Mutating a minibinder against a Commensalibacter DUF218 protein

The target is a DUF218 domain-containing protein from Commensalibacter, possibly just one domain of it. The site is mostly helical and rich in aromatic and aliphatic side chains.

Target sequence: MNRQPILVFGAALKADGTPQNVLIARVKAAVAYGNSSLSSLYIVTGGNPKQGITEAEMMKRLLIQSGVNEDQIICEDKAAKTIESVILCSALLIKLGFSQKKTRIVVVSNAYHLPRCCWLLYLSGWRTRSVAALGNASRNFYKCWSWRLREIPAIVWNSFRILLY

Starting binder: IKRLIKRMMKIMKKIMKIYKKLMKLMKKGNNNNSKDKKKVKKMIKKLIKLTIKLMKLMKIFKKIRKKKFFKRIIKIAK

Folding the sequences together gives this model.
């Protein structure tokens, strides 16, 4: 059966273990893309537990609340960082039998973060399609750009780690 | 391959140097001084150009090391 992997990158939970709006928006975007298809396979990634709940587990709960079948959801809940999510989810998909040549991974995150996610997956051998979650309006130009600019050193460093790995 | 790695490292160092200066400038000068804003935009443009240049070299590096790189990725999968 041809299953469509939809990889959803986690975001930090609040200290009380509840999801921030950014995490909720990413799950909503993933659900919208999956379009209730039984062929959709949701892979939610992110550890960093708060009050015993990981980012991946919280996303799984949100997916179930949105009507996604539990057997269509796979949690990767050990990754603390984006590069770890890429490495662990790449290995997970290969173990599940997905061919890097034949598979296009649907990647769900915010627009500012998608370039790093997709680039690192590309370096790891995957083809991707991006889906941007709806974001909050920027408060000012410099704050918006500081979010985007932080991705640059992360892209550089993460890329070297993958290539030299 | 040795020259390619050296070139990538050189570009990386330049990116990080500019990034550090840019973040300091943006942190201190949160006002909309016209001179600082123009300098910030120029530094952002240079950072983006250098990052794209580095990514192009990384594509070449990935192709050269295809067999060894692929074997290491498969090792993680087991």
């Amino acid at each position: 059966m041809n299953r469509q992997p939809i990889l959803v990158f986690g975001a930090a939970l609040k200290a009380d273990g509840t999801p921030q709006n950014v995490l909720i928006a990413r799950v909503k975007a993933a659900v919208a893309y999956g379009n209730s298809s039984l062929s959709s396979l949701y892979i939610v990634t992110g550890g960093n537990p708060k009050q015993g709940i990981t980012e991946a587990e919280m996303m799984k709960r949100l997916l179930i609340q949105s009507g996604v079948n539990e057997d269509q959801i796979i949690c990767e809940d050990k990754a603390a960082k984006t590069i770890e999510s890429v490495i662990l989810c790449s290995a997970l998909l290969i173990k599940l039998g997905f061919s890097q040549k034949k598979t296009r991974i649907v990647v769900v995150s915010n627009a500012y973060h998608l370039p790093r996610c997709c680039w690192l997956l590309y370096l790891s051998g995957w083809r991707t399609r991006s889906v941007a979650a709806l974001g909050n309006a920027s408060r000012n130009f410099y704050k918006c750009w500081s979010w985007r600019l932080r991705e640059i050193p992360a892209i550089v460093w993460n890329s070297f780690r993958i290539l030299l790995y | 391959i040795k020259r390619l790695i050296k070139r990538m490292m050189k570009i990386m160092k330049k990116i990080m140097k500019i990034y550090k200066k840019l973040m300091k400038l943006m942190k201190k000068g949160n006002n909309n001084n016209s001179k600082d804003k123009k300098k910030v935009k120029k530094m952002i443009k240079k950072l983006i150009k250098l990052t794209i240049k580095l990514m192009k070299l990384m594509k070449i590096f990935k192709k050269i090391r295809k067999k060894k790189f692929f074997k290491r990725i498969i090792k993680i999968a087991k």

The binder has 78 residues, forming two helices joined by a loop; every residue numbered above 78 here is the target's. All structures and effects on binding described below are computed predictions, not laboratory measurements. Each mutant is built on, and compared with, the best design so far, called the template.

1. Met55Leu + Phe70Tyr edits the second helix, where Met55 rests on the target's Trp119 and Phe70 grazes Gln100. Predicted affinity rises, and this becomes the template. Leu55 keeps Trp119, while Tyr70 settles against Ile94. That added packing may help, though the two edits are not tested separately.

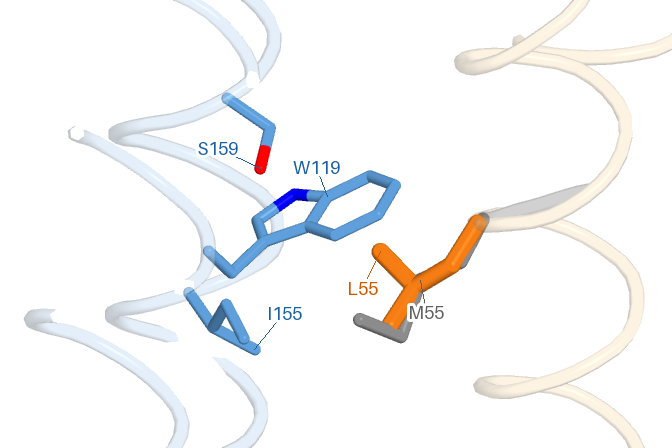
Met55Leu beside target Trp119, Ile155 and Ser159, with the old side chain gray, the new one orange and target residues blue. The close-ups each come from a single predicted structure, whose polar contacts are dashed; the discussion ignores those that don't recur across predictions.

2. Asn30Asp + Lys59Arg changes a loop residue that brushes the target's Tyr142 and a lysine lying against Tyr122. Computed binding holds about level, so the template stays. Both replacements make the same contacts as their predecessors.

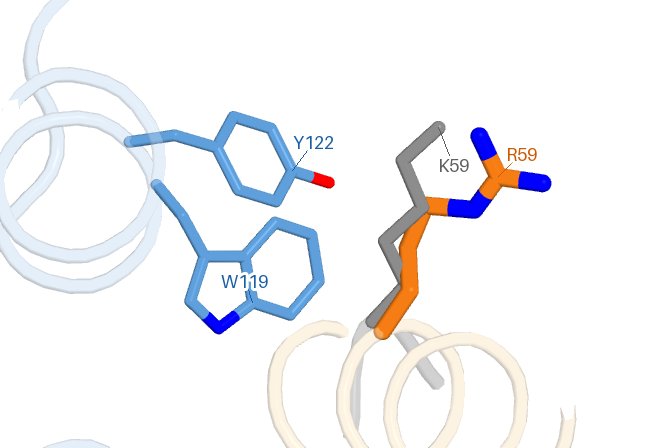
Lys59Arg with target Trp119 and Tyr122.

3. Tyr19Phe + Met26Leu + Phe61Leu spans both helices. Tyr19 touches the target's Leu149 and Pro153, Met26 covers Tyr142, Trp145 and Leu149, and Phe61 meets Leu163. The mutant is expected to be a weaker binder. Phe19 and Leu61 retain their partners, but Leu26 reaches only Tyr142. Thinner packing around Trp145 and Leu149 is a plausible cause.

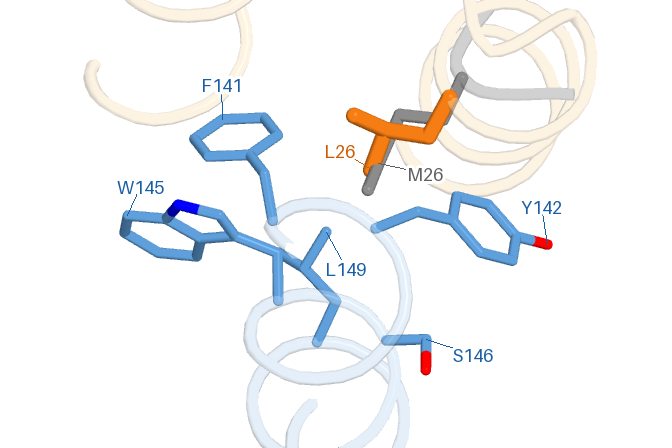
Met26Leu among target Tyr142, Trp145 and Leu149.

4. Asn31Pro alters a loop position with no steady target contact. Predicted affinity is essentially unchanged, and the edit is dropped. Pro31 reaches the target's Tyr142 while binder Met26 loses Trp145, perhaps an even trade.

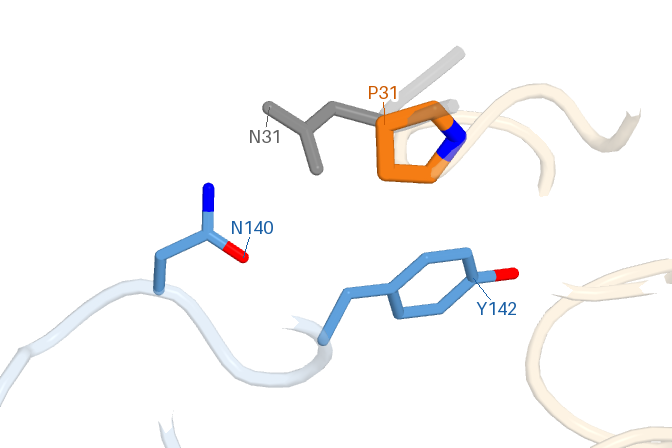
Asn31Pro near target Asn140 and Tyr142.

5. Met16Phe + Tyr19Phe + Asn31Pro combines that loop edit with two in the first helix, where Met16 touches the target's Pro153 and Val156, and Tyr19 touches Leu149 and Pro153. Computed binding goes down sharply. Both phenylalanines keep those partners, but contacts with Trp145 and Phe141 are lost elsewhere. Since the proline alone is neutral, the phenylalanines may be disturbing how the helices sit.

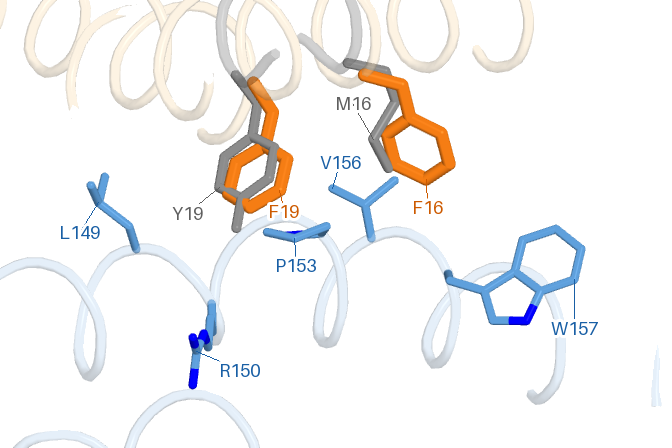
Met16Phe and Tyr19Phe facing target Leu149, Pro153 and Val156.

6. In Asn33Ala + Met58Phe + Arg72Gln, the loop asparagine has no steady partner, Met58 lies on the target's Ser159, Phe160 and Leu163, and Arg72 hydrogen-bonds to the Tyr165 backbone. The modelled interaction stays much the same, and the template stands. Phe58 covers the same patch, suggesting room for a nonpolar ring. Gln72 touches Tyr165 without the bond.

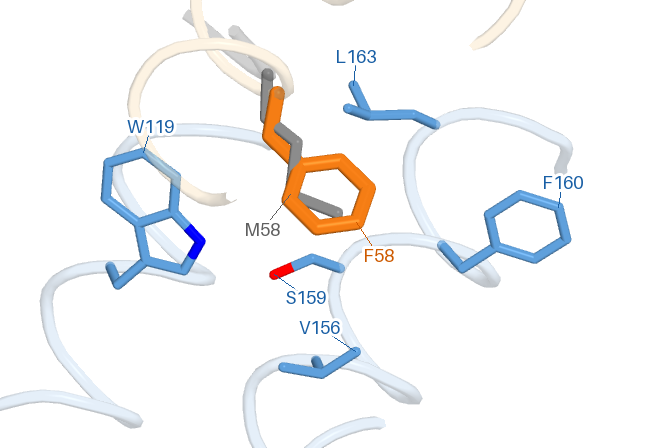
Met58Phe against target Ser159, Phe160 and Leu163.

7. Leu22Thr + Lys59Glu + Phe61Leu replaces residues touching the target's Leu149, Tyr122 and Leu163, respectively. The set is predicted to strengthen binding and is carried forward. Thr22 largely leaves Leu149, and Leu61 keeps Leu163. Glu59 contacts Trp119 and hydrogen-bonds to Tyr122, while binder Arg65 gains a bond to the Leu163 backbone. A carboxylate suits a tyrosine hydroxyl, so the new bonds may explain the gain, although no edit is isolated.

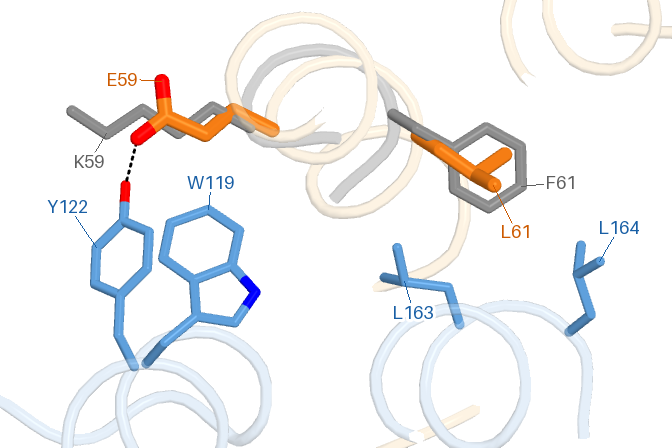
Lys59Glu and Phe61Leu with target Trp119, Tyr122, Leu163 and Leu164.

8. Met58Tyr + Phe69Trp enlarges two side chains, the first on the target's Ser159, Phe160 and Leu163, the second on Ser124 and Ile162. Predicted affinity falls steeply. Trp69 gains a hydrogen bond to the Leu123 backbone, but Phe160 loses contact with binder positions 8 and 58, and Arg65 loses its bond. The extra bulk may shift the binder on the site.

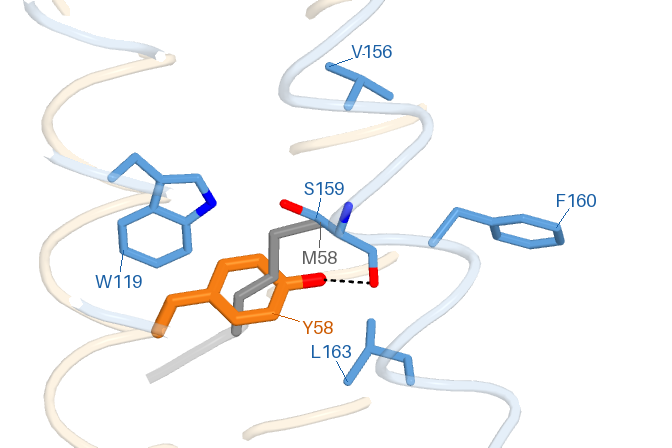
Met58Tyr amid target Trp119, Ser159, Phe160 and Leu163.

9. Lys37Arg + Tyr70Ile + Ala77Glu edits both ends of the second helix. Lys37 touches the target's Phe141 and Tyr142, Tyr70 touches Ile94 and Gln100, and Ala77 meets Ala91. The modelled interaction gets weaker. Arg37 keeps only Phe141, neither Ile70 nor Glu77 holds a steady contact, and binder Ile73 loses its packing, suggesting that the helix end lifts away.

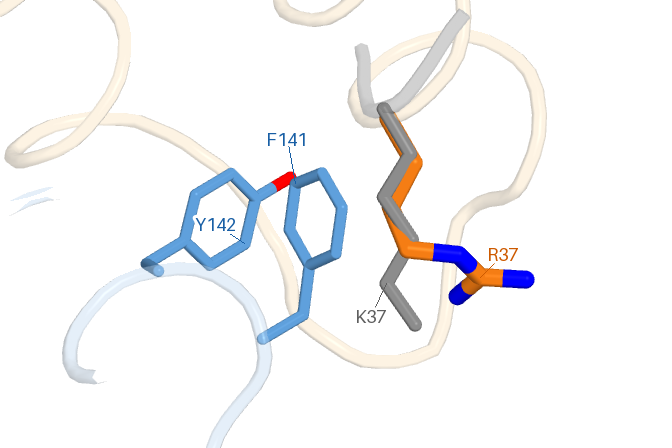
Lys37Arg beside target Phe141 and Tyr142.

10. Phe69Val shrinks the residue lying on the target's Ser124 and Ile162. Computed binding goes up, making this the template. Val69 contacts Ile162 and Leu163, and binder Ile73 now reaches Ser124. The smaller side chain probably lets this stretch of helix fit more snugly.

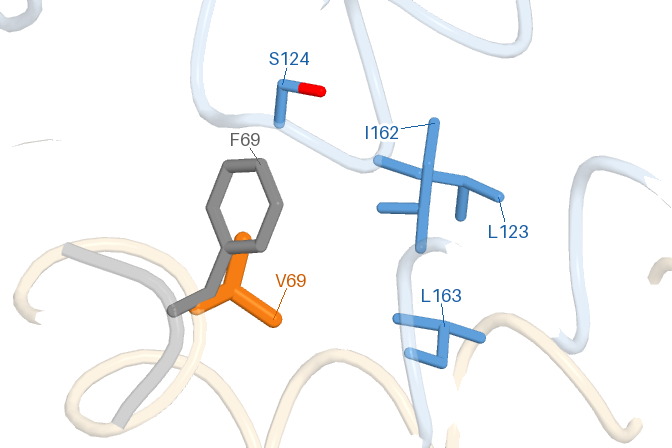
Phe69Val with target Leu123, Ser124, Ile162 and Leu163.

11. Lys49Arg changes a second-helix residue with no steady target contact. Predicted affinity hardly moves, and the template is retained. Arginine keeps the positive charge and likewise finds no partner.

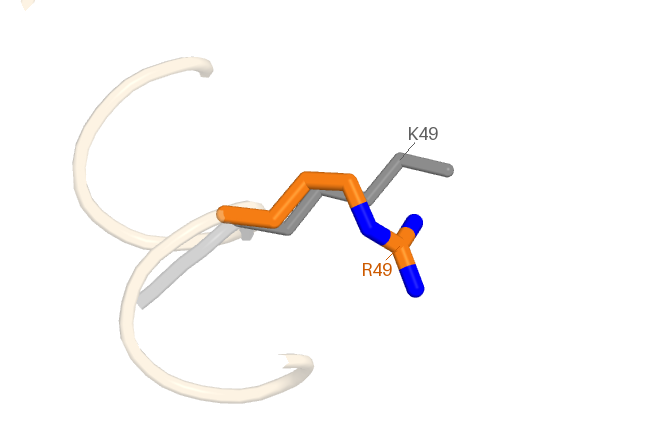
Lys49Arg, with no target residue near enough to draw.

12. Met58Ala + Glu59Arg + Lys62Ala replaces the methionine on the target's Ser159, Phe160 and Leu163, the glutamate bonded to Tyr122, and a lysine on Tyr122, Leu123 and Leu163. Computed binding is about the same, so nothing is kept. Both alanines only skim the target, and Arg59 touches Tyr122 without a hydrogen bond. The contacts do not explain why these losses cost so little.

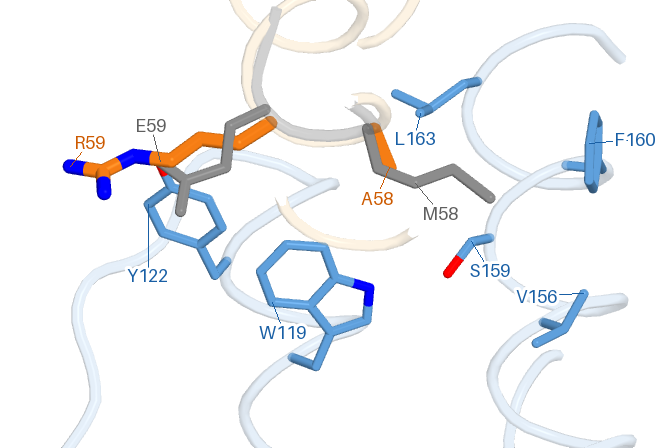
Met58Ala and Glu59Arg opposite target Trp119, Tyr122, Phe160 and Leu163.

13. Met26Ala + Met58Arg + Arg65Glu alters Met26 on the target's Tyr142, Trp145, Ser146 and Leu149, Met58 on the Phe160 patch, and the arginine bonded to Leu163. This mutant is expected to be a far weaker binder. It cannot be placed reliably on the target, so its contacts are unknown. Lost packing at 26 and new charges beside a nonpolar surface could each contribute.

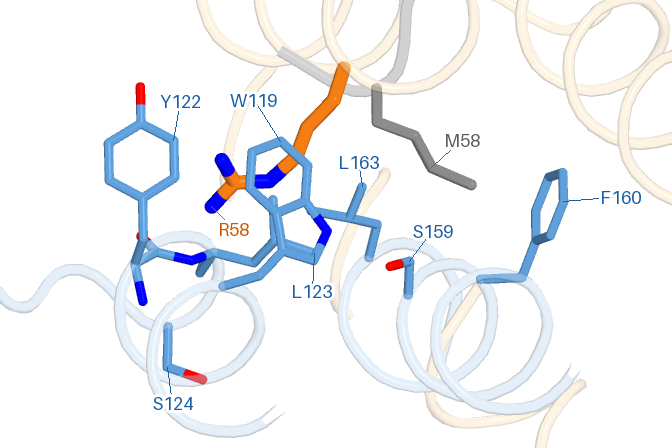
Met58Arg, laid onto the template's pose, near target Trp119, Phe160 and Leu163.

14. In Met12Val + Gly29Thr + Ala77Arg, Met12 starts on the target's Val156 and Phe160, the loop's Gly29 bonds through its backbone to Tyr142, and Ala77 touches Ala91. The modelled interaction is little changed, leaving the template in place. Val12 adds Trp157, Thr29 trades the bond for packing, and Arg77 sits near the like-charged Lys95. Gains and losses may cancel.

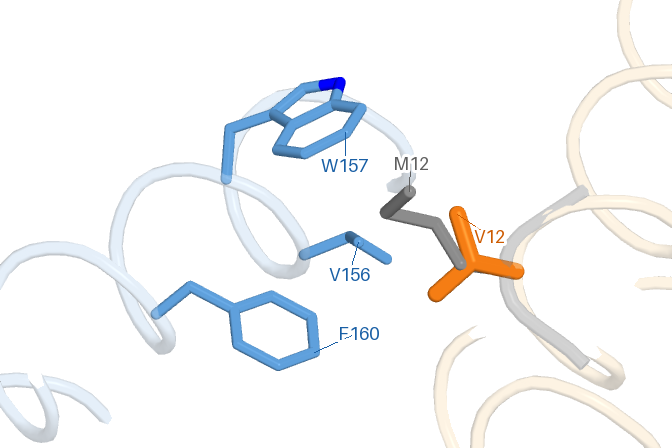
Met12Val against target Val156, Trp157 and Phe160.

15. Met26His + Arg72Gln replaces the methionine covering the target's Tyr142, Trp145, Ser146 and Leu149, and the arginine bonded to the Arg161 and Tyr165 backbones. Predicted affinity falls. His26 keeps Tyr142 and hydrogen-bonds to Ser146 but leaves Trp145 and Leu149, while Gln72 loses the backbone bonds. Either loss could matter, though Arg72Gln appears in the neutral sixth mutant, which points toward His26.

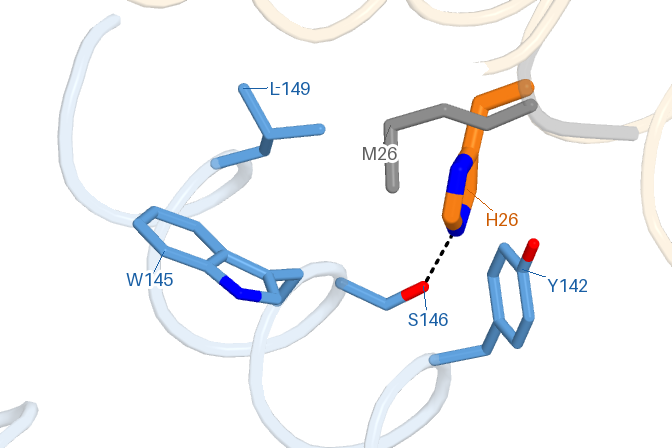
Met26His among target Tyr142, Trp145, Ser146 and Leu149.

16. Tyr19Asp + Met26Leu edits that same methionine and the tyrosine spanning the target's Leu149, Arg150 and Pro153. The pair is predicted to weaken binding. Leu26 keeps all of methionine's partners this time, but Asp19 reaches only Pro153, and binder Ile44 and Ile48 lose Leu149 and Trp145, respectively. A short, charged side chain probably substitutes poorly for the ring, though leucine may share the blame.

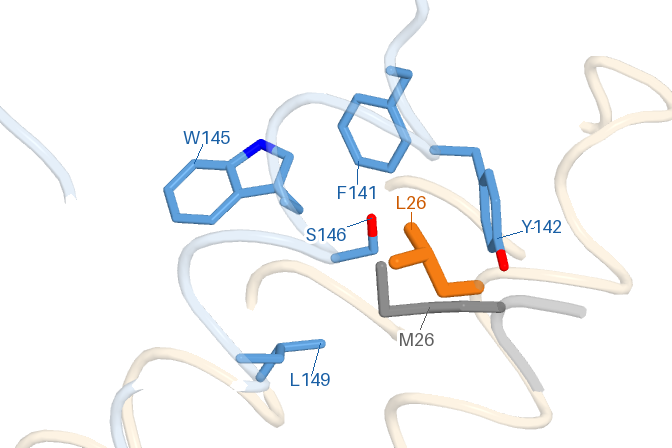
Met26Leu with target Tyr142, Trp145, Ser146 and Leu149.

17. Met26Val + Leu54Val + Ala77Phe changes Met26 on the target's Trp145 patch, Leu54 on Val156 and Ala77 on Ala91. Computed binding goes down a long way. Val26 misses Trp145 and Leu149, Val54 only grazes Val156, and Phe77 has no steady partner. Packing lost at three separate places likely adds up.

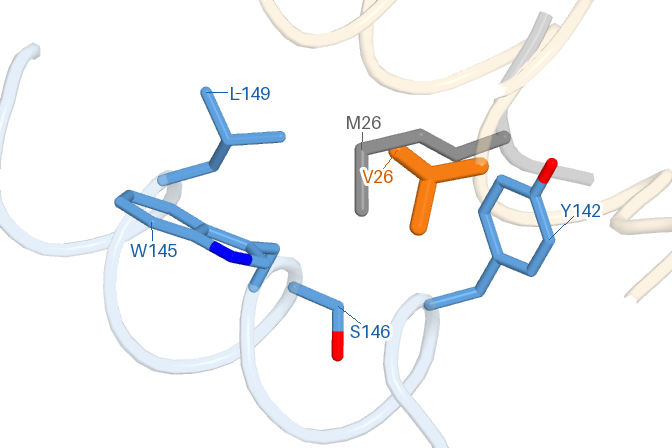
Met26Val facing target Tyr142, Trp145, Ser146 and Leu149.

The best design is the tenth mutant, carrying Leu22Thr + Met55Leu + Lys59Glu + Phe61Leu + Phe69Val + Phe70Tyr. It is expected to be a much stronger binder than the start, and its interface is modelled with confidence.

Final binder: IKRLIKRMMKIMKKIMKIYKKTMKLMKKGNNNNSKDKKKVKKMIKKLIKLTIKLLKLMEILKKIRKKKVYKRIIKIAK

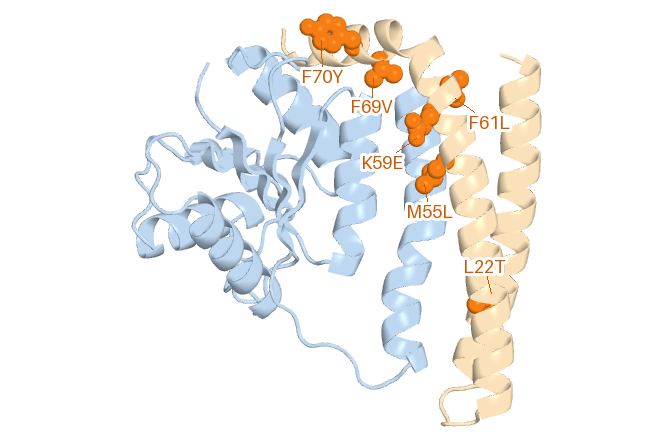
The final complex, with the target pale blue, the binder pale orange and side chains changed from the start as orange spheres.

The predictions favor a long, mostly nonpolar face on the binder. On the first helix, that means a long, flexible Met26 over the target's Tyr142, Trp145 and Leu149, and an aromatic Tyr19 across Leu149, Arg150 and Pro153. Every mutant changing either has lower predicted affinity, although each carries other edits too.

On the second helix, they favor hydrophobic residues at 44, 48, 54, 55 and 61, and a small valine at 69, the only gain traced to a single edit. Tyr70, Ile73 and Ala77 cover the target's Ala91 and Ile94 region. Glu59, Arg65 and Arg72 supply hydrogen bonds, though those from 59 and 72 disappear in some neutral mutants.

The things to avoid, judging from combined edits, are short or polar replacements at 26, aspartate at 19, paired phenylalanines at 16 and 19, and tryptophan at 69. Position 58 tolerates methionine, phenylalanine or alanine, whereas tyrosine and arginine there appear only in mutants predicted to bind far more weakly.